Biochemist: The site on this target, an AraC family transcriptional regulator from Veillonellaceae, features an arginine on a helix, one turn from a glutamate. The binder is a nanobody.

The target sequence is: MSHITRPEIRKTVTYIKEHLSCNLSLRTIADEVFLSESYLSKLFKQEMNMNLMQYINQCRVREGEKILASSHESVDAISRRLGYHRTSYFCKIFKQYTGETPHAYRKKYNL

The starting nanobody is: EVQLVESGGGVVQPGGSLRLSCVASRIIDRIFVLAWYRQTPGNQRDWLATIMGSGSANYADSVKGRFTVSRDNAKNTVYLQMNSLRPEDTALYYCRDLNDGYWGQGTLVTVSS

Backbone model:
């Protein structure tokens, strides 16, 4: 985080990581950091080379990995806790970011 | 703490090829989404490519068709294959973990005529 030079983007990343289970949207985050939605979107892409929603998904999947590796919580329960409406979508996004399904991932950690 | 280590830099003639590697330390469970950048003296770091865990990648227009990014998840390693190198590709090349924003230390590529 310390190498992110723009304070507004630092606040955005911190806010996302602290609110993963919440309904995160461009509007909600823009309001939190006192920027317009379009300016935040542009600034975030410039700084992170990734759009905001892609970043949110990345953070949620990383948290999902931690839960999968340390608990027996069902994939359905994990997806809901991470703010996903549909478990099938969570599994698709998880595989996109990690290269494997949640079930396959958990098996690698002997759970 | 996260450490990324780039390697594979060196001196090469124009038209040549190099493959760079970015290896994550044991502190990172695995490389999630990784990007490559380069920097010339007095300039900002330029984004080159991003790769996801699935292997999906996108590229800056300046390197499309010449550079290819790939990954080996078992080795927690991401590669940058650079072909048809030109003198303007001379730079310090960095990898960056886009989840937490960590940078590697860089590996120097020199393309000299």
């Amino acid at each position: 985080m310390s190498h992110i030079t723009r304070p507004e983007i630092r606040k955005t990343v911190t806010y996302i990581k602290e609110h993963l289970s919440c309904n995160l949207s461009l509007r909600t985050i823009a309001d939190e950091v006192f920027l317009s939605e379009s300016y935040l979107s542009k600034l975030f892409k410039q700084e992170m080379n990734m759009n905001l929603m892609q970043y949110i998904n990345q953070c949620r999947v990383r948290e999902g990995e931690k839960i999968l590796a340390s608990s027996h919580e069902s994939v359905d329960a994990i997806s809901r806790r991470l703010g996903y409406h549909r478990t099938s979508y969570f599994c698709k996004i998880f595989k996109q970011y990690t290269g494997e399904t949640p079930h396959a991932y958990r098996k690698k950690y002997n759970l | 703490e996260v450490q990324l280590v780039e390697s594979g830099g060196g001196v090469v003639q124009p038209g040549g090829s190099l493959r760079l590697s970015c290896v994550a330390s044991r502190i990172i469970d695995r490389i999630f989404v990784l990007a490559w950048y380069r920097q010339t003296p007095g300039n900002q770091r330029d984004w080159l490519a991003t790769i996801m865990g699935s292997g999906s990648a996108n590229y800056a227009d300046s390197v499309k068709g010449r550079f290819t990014v790939s990954r080996d998840n078992a080795k927690n390693t991401v590669y940058l294959q650079m072909n048809s190198l030109r003198p303007e590709d001379t730079a310090l090349y960095y990898c960056r973990d886009l989840n937490d924003g960590y940078w590697g230390q860089g590996t120097l590529v020199t393309v000299s005529s």

How should I read the comparisons?

Structural biologist: Every structure and outcome is computed, and no experiment backs any of them. Numbering runs sequentially along each chain, with no antibody scheme, so your arginine and glutamate are the target's R62 and E65. Replacements are always in the nanobody, and each design is compared with the template, the best sequence up to that point.

Biochemist: Does G101N, in CDR3, make it a better binder?

Structural biologist: No, it is predicted to be no different. The glycine only grazes the target's H3. The asparagine variant has no reliable pose, so I can't describe its contacts, and the template stays.

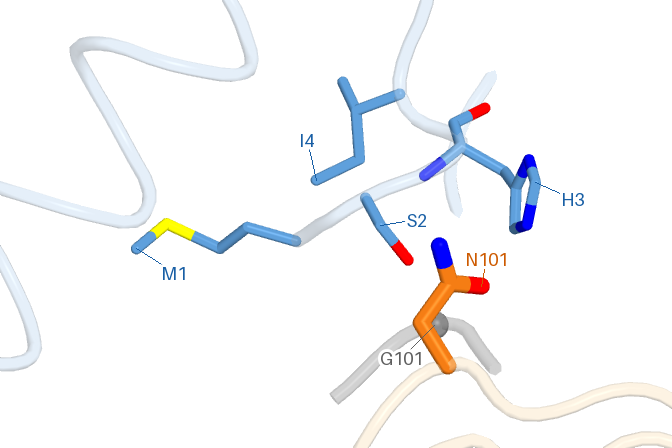
G101N near target residues M1, S2, H3 and I4, with the old side chain gray, the new one orange and the target's residues blue. The close-ups each come from a single predicted structure, whose polar contacts are dashed; the description keeps to bonds found in a majority of the models.

Biochemist: Is the neighboring D100R variant a weaker or stronger partner?

Structural biologist: Weaker, by prediction. D100 forms salt bridges with the target's K17 and R62, and a backbone hydrogen bond with its M1. The variant can't be placed with confidence, but an arginine would plausibly be repelled by those positive charges.

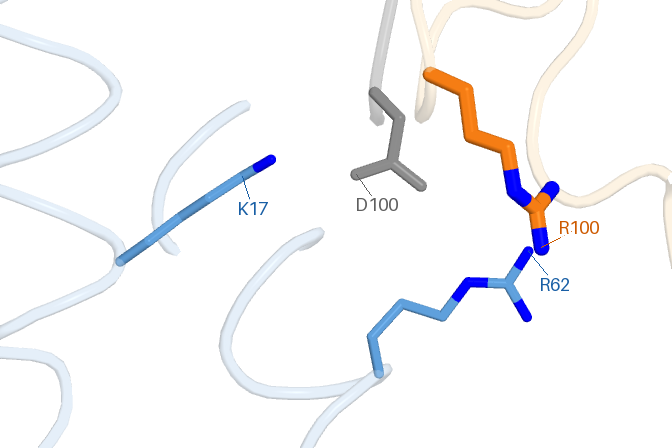
D100R with the target's K17 and R62.

Biochemist: Is D100M a gain or a loss for binding?

Structural biologist: Seemingly a loss, in the model. Methionine brings a long, nonpolar side chain to a charged spot and cannot form the aspartate's salt bridges. Its pose is uncertain too.

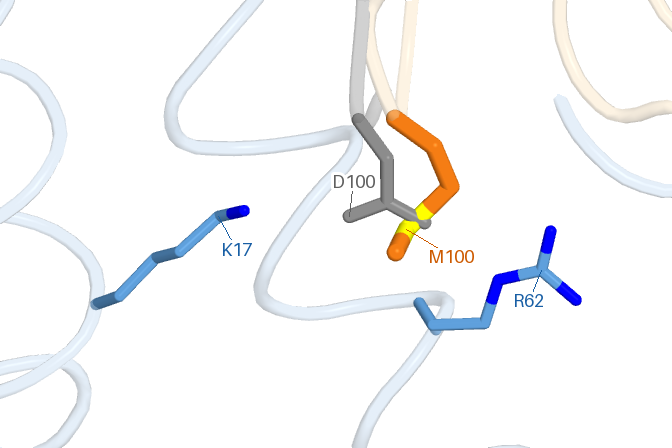
D100M beside target residues K17 and R62.

Biochemist: Is D100N worse at binding than the template?

Structural biologist: Yes, it is predicted to be worse, again without a dependable pose. Asparagine has nearly the shape of aspartate without the charge, so shape alone appears insufficient.

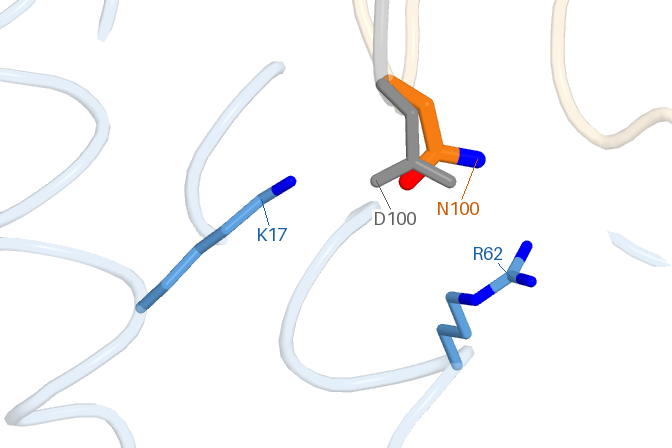
D100N and the target's K17 and R62.

Biochemist: Does D100G improve binding?

Structural biologist: No, it computes as about the same. The salt bridges go, the glycine just brushes the target's M1, and the nanobody's framework W47 loses contact with target N49. So the salt bridges are dispensable. Perhaps a side chain here must offset its bulk with a favorable charge, while glycine has no bulk to offset. The template keeps D100.

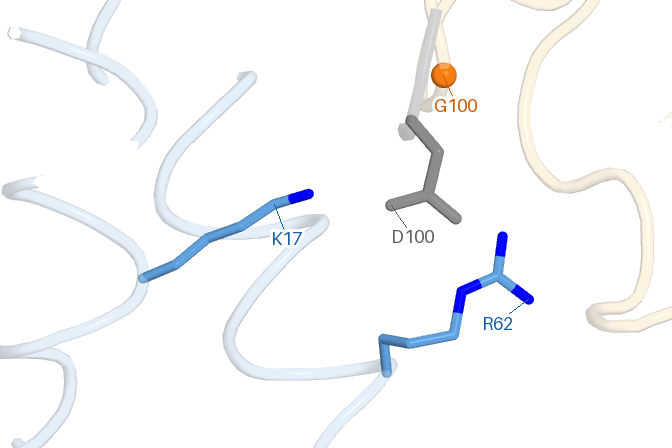
D100G near the target's K17 and R62.

Biochemist: In CDR2, does S54M make a weaker or stronger partner?

Structural biologist: Weaker, the prediction suggests. S54 rests against the target's Q96 and hydrogen-bonds to its backbone through both main chain and side chain. Methionine lacks the hydroxyl and may be too large, though no trustworthy pose shows this.

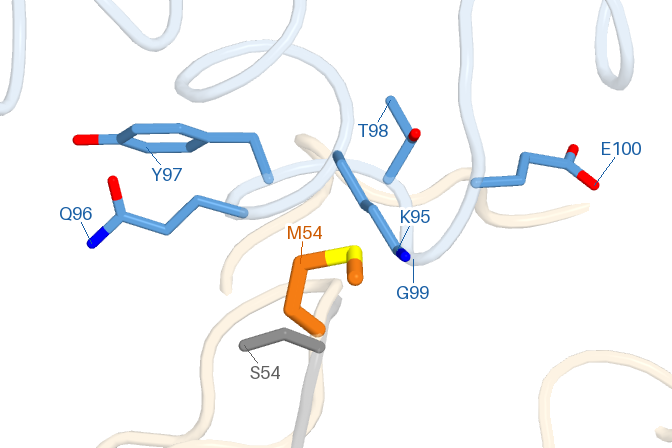
S54M laid onto the earlier design's pose, with target residues K95 through E100.

Biochemist: Is T50L+G53T+D100Q a gain or a loss?

Structural biologist: A predicted loss. In CDR2, T50 lightly touches the target's N49, and G53 makes a backbone hydrogen bond with its Y97. The variant's placement is unresolved. Losing the D100 charge may matter, but I can't separate the three replacements.

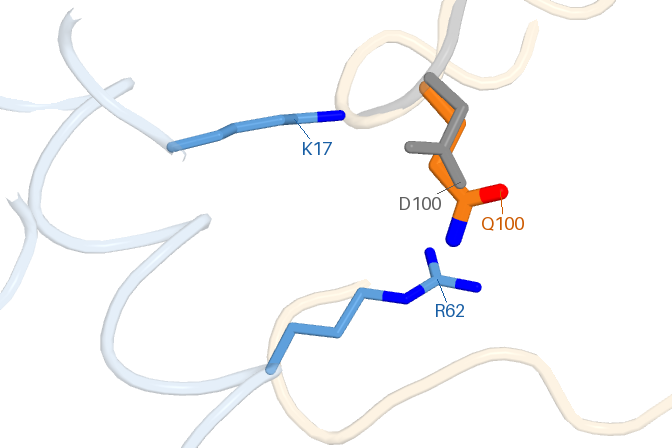
D100Q from this variant, laid onto the earlier design's pose, with the target's K17 and R62.

Biochemist: Is L98H, in CDR3, worse than the template?

Structural biologist: No, it is modelled as equivalent. Like leucine, histidine lies against the target's M50 and keeps a backbone hydrogen bond to its Q58. The ring seems to cover the methionine about as well, and L98 stays.

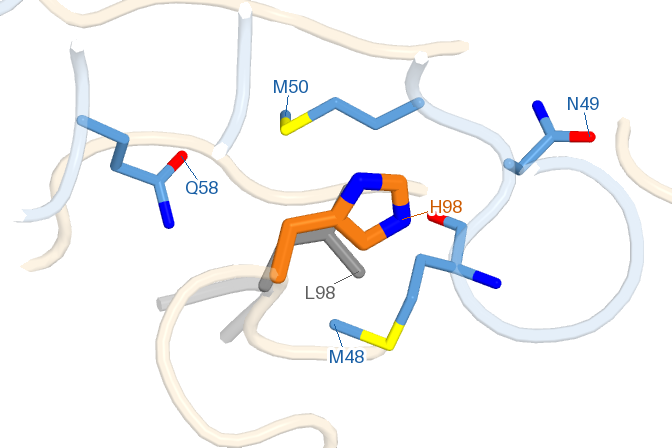
L98H among target residues M48, N49, M50 and Q58.

Biochemist: Does N99K, next along the loop, make a better binder?

Structural biologist: No, a worse one is expected. N99 sits against the target's Q58 and R62, hydrogen-bonding to Q58 by its side chain and to K17 and Y55 by its backbone. The lysine variant has no convincing pose. I infer that a positive charge is unwelcome between K17 and R62.

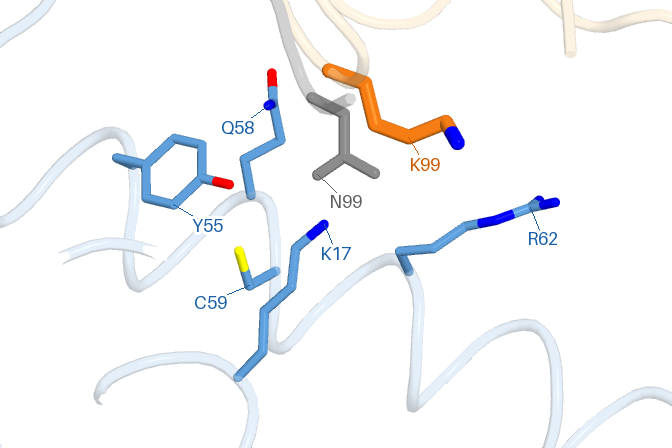
N99K with the target's K17, Y55, Q58, C59 and R62.

Biochemist: Is R30N+M52Y a weaker or stronger partner?

Structural biologist: Weaker, as computed. R30, in CDR1, forms a salt bridge with the target's E65 and both touches and hydrogen-bonds to its T98, though it lies near the like-charged K108. M52, in CDR2, leans on target Q96 and Y97. The variant's pose is unclear, and either replacement could be responsible.

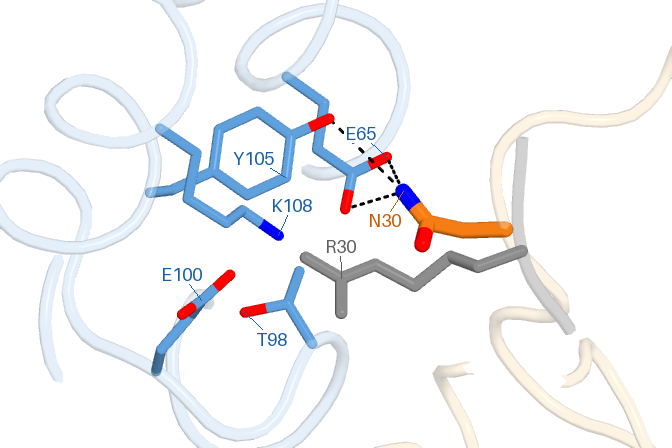
R30N from this variant, near the target's E65, T98, E100, Y105 and K108.

Biochemist: Do you see D29S, in CDR1, as a gain or a loss?

Structural biologist: A gain, according to the model. The aspartate has no steady target contact, whereas serine settles against the target's R62. The nanobody's G53 gains a backbone hydrogen bond with target Q96, while its S54 loses a side-chain bond there and its V33 leaves target Q58. With such mixed changes the cause is uncertain. D29S joins the template.

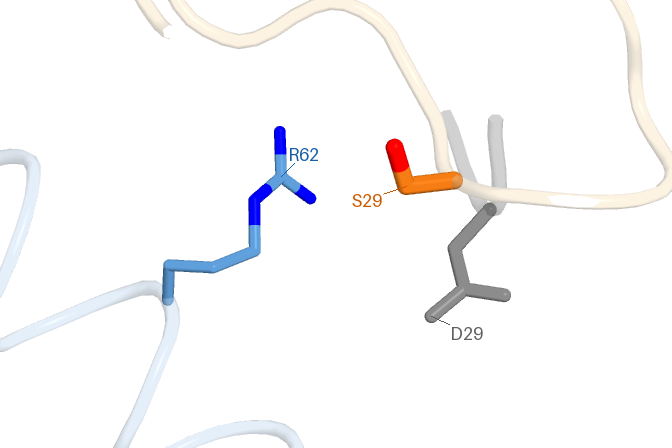
D29S beside the target's R62.

Biochemist: Is G53W+L98K worse than this template?

Structural biologist: Yes, far worse in the prediction, with no credible pose. G53 bonds backbone to backbone with the target's Q96, an approach that may leave no room for tryptophan. Lysine would also put a charge where L98 covers the target's M50. Either or both could do the damage.

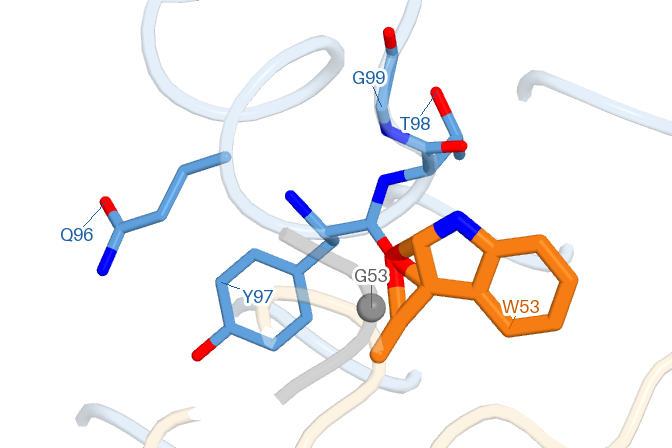
G53W from this variant, with target residues Q96, Y97, T98 and G99.

Biochemist: Does R30S+F32L, both in CDR1, make a better binder?

Structural biologist: Yes, a far better one by prediction. R30 has salt bridges with the target's E65 and E100, but sits near its K108. Serine gives up both the bridges and that repulsion, hydrogen-bonds to E65 and keeps the backbone bond to R62. Leucine retains the phenylalanine's contacts with target Q58, V61, R62 and T98, dropping E65 and Y97.

Elsewhere, the nanobody's V33 and S54 regain their lost contacts, while its Y37, G53 and D100 lose hydrogen bonds. Smaller side chains may let the loop seat better, but neither replacement can claim the credit alone. Both enter the template.

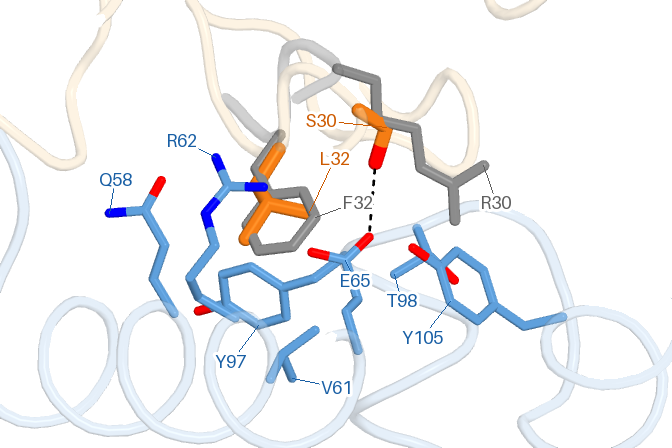
R30S+F32L with the target's Q58, V61, R62, E65, Y97, T98 and Y105.

Biochemist: Is the N99F variant a weaker or stronger partner?

Structural biologist: Stronger, it appears from the model. In this template, asparagine touches the target's Q58 and makes a backbone hydrogen bond to its Y55. Phenylalanine keeps both and also reaches target K17, C59 and R62. An uncharged ring can lie along the hydrocarbon stems of lysine and arginine, which may be why it suits this spot and N99K does not. N99F is carried forward.

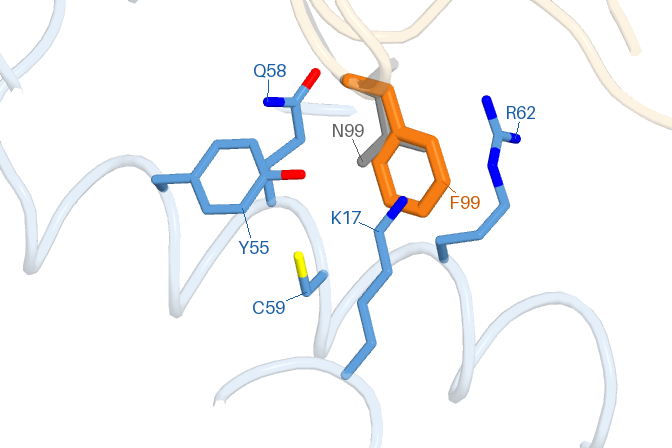
N99F among target residues K17, Y55, Q58, C59 and R62.

Biochemist: Is L32D+D100M+G101L a gain or a loss?

Structural biologist: A large predicted loss, and the pose shifts. D32 forms a salt bridge with the target's R62 but abandons the leucine's packing, while the nanobody's I31 moves against target V61, R62 and E65. M100 only skims the target's K17, losing that salt bridge, and L101 reaches target V13 and M48. The nanobody's S29 and S30 also lose hydrogen bonds to R62. A charge in place of the leucine is a plausible culprit, but D100M is also unfavorable alone in the starting design.

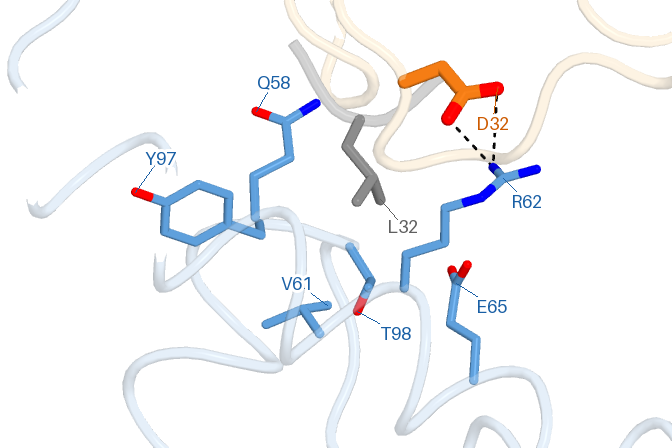
L32D from this variant, with the target's Q58, V61, R62, E65, Y97 and T98.

Biochemist: Is the reversal S29D worse than the template?

Structural biologist: No, it is predicted to be equivalent. Serine now hydrogen-bonds to the target's R62, whereas aspartate only grazes its Y105 and Y109. The serine's earlier advantage seems to depend on the surrounding sequence. S29 stays.

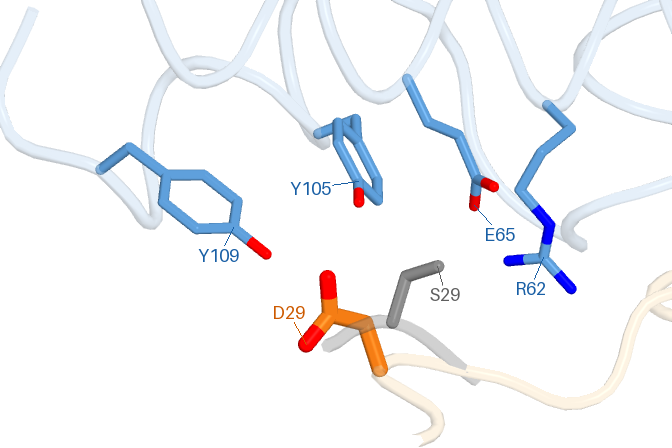
S29D near target residues R62, E65, Y105 and Y109.

Biochemist: Does M52F, in CDR2, improve binding?

Structural biologist: No, the computed result is about the same. Phenylalanine rests on the target's Q96 and Y97 as methionine does, and the nanobody's G53 regains its backbone bond with Q96. Either hydrophobic side chain seems adequate, and the template is unchanged.

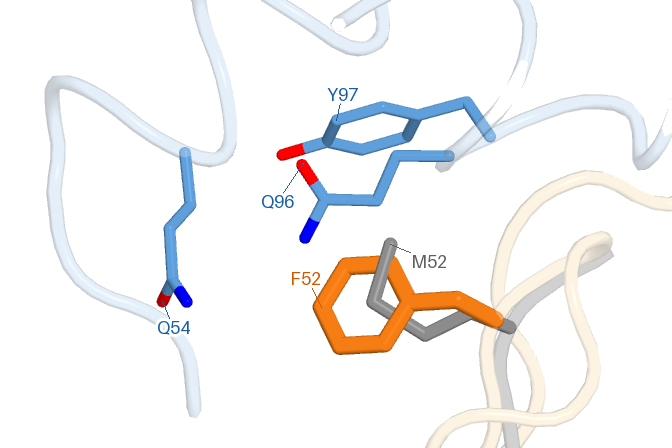
M52F with the target's Q54, Q96 and Y97.

Biochemist: Is L34M+M52F+N58T a weaker or stronger partner?

Structural biologist: Stronger, by prediction. F52 and G53 behave as they do with M52F alone, and the nanobody's S29 loses its hydrogen bond to target R62. Nanobody positions 34, in CDR1, and 58, in CDR2, have no steady target contact before or after, so the contacts don't explain the gain. Since M52F alone is neutral, one or both of the others probably contribute, perhaps by shaping the loops. All three join the template.

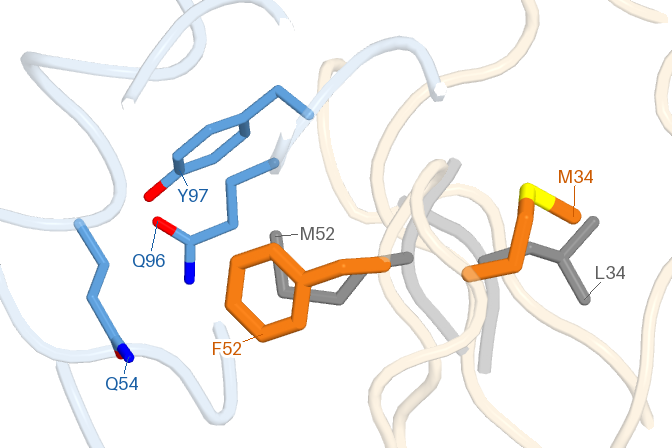
M52F and L34M from this variant, with target residues Q54, Q96 and Y97.

Biochemist: Is S30R+T50H a gain or a loss?

Structural biologist: Seemingly a loss, as modelled. Arginine forms a salt bridge with the target's E100 and a hydrogen bond to the backbone of its T98, but forfeits the serine's bonds to E65 and comes near the positive K108. Where threonine only brushes target N49, histidine hydrogen-bonds to its backbone, and the nanobody's Y37 engages N49 too. The trade at position 30 may outweigh those additions, though the two effects can't be separated. The template stays.

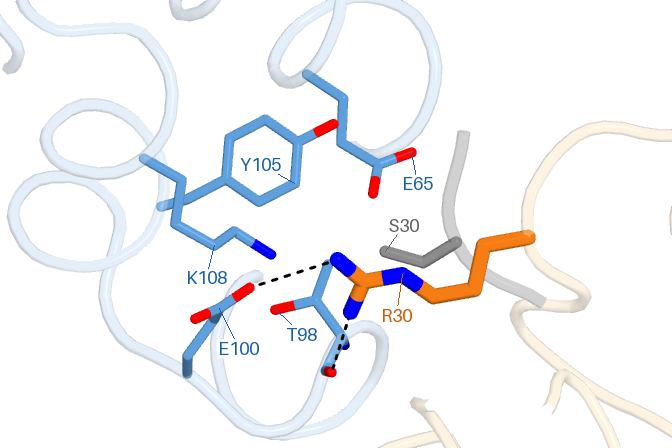
S30R from this variant, near the target's E65, T98, E100, Y105 and K108.

Biochemist: Which design is best overall?

Structural biologist: The one carrying D29S+R30S+F32L+L34M+M52F+N58T+N99F. It is predicted to bind far better than the start, with a confidently modelled interface.

Its sequence is: EVQLVESGGGVVQPGGSLRLSCVASRIISSILVMAWYRQTPGNQRDWLATIFGSGSATYADSVKGRFTVSRDNAKNTVYLQMNSLRPEDTALYYCRDLFDGYWGQGTLVTVSS

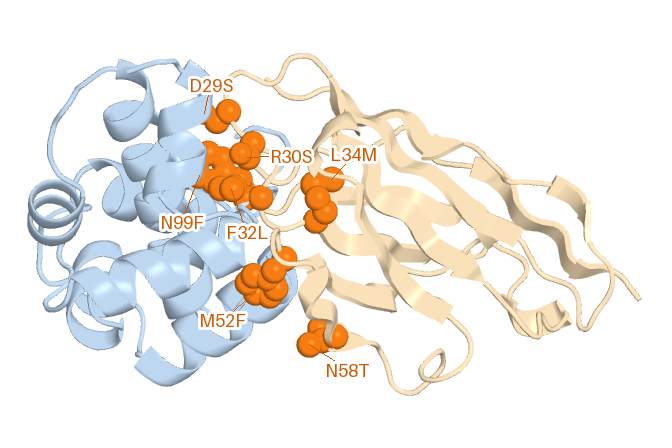
The whole final complex, with the target pale blue, the nanobody pale orange and the side chains that differ from the start as orange spheres.

Biochemist: What does this target want from a binder?

Structural biologist: The predictions favor uncharged packing around the target's Q58 and R62, bordered by hydrogen bonds. In CDR1, that means a small polar S30 bonding to target E65, paired with a medium hydrophobic L32, while V33 covers target M50, Q58 and Y97. Serine at 29 helps only in some contexts.

In CDR2, they favor methionine or phenylalanine at 52, then a small G53 and S54 bonding to the target's backbone at Q96 and Y97. In CDR3, they favor leucine or histidine at 98 over target M50, an aromatic F99 between target K17 and R62, and aspartate at 100, where glycine is also tolerated.

They disfavor positive charge at nanobody positions 99 and 100, methionine or asparagine at 100, and methionine at 54. Bulk at 53, charge at 32 or 98 and arginine at 30 are suspect, though that evidence comes only from combined replacements.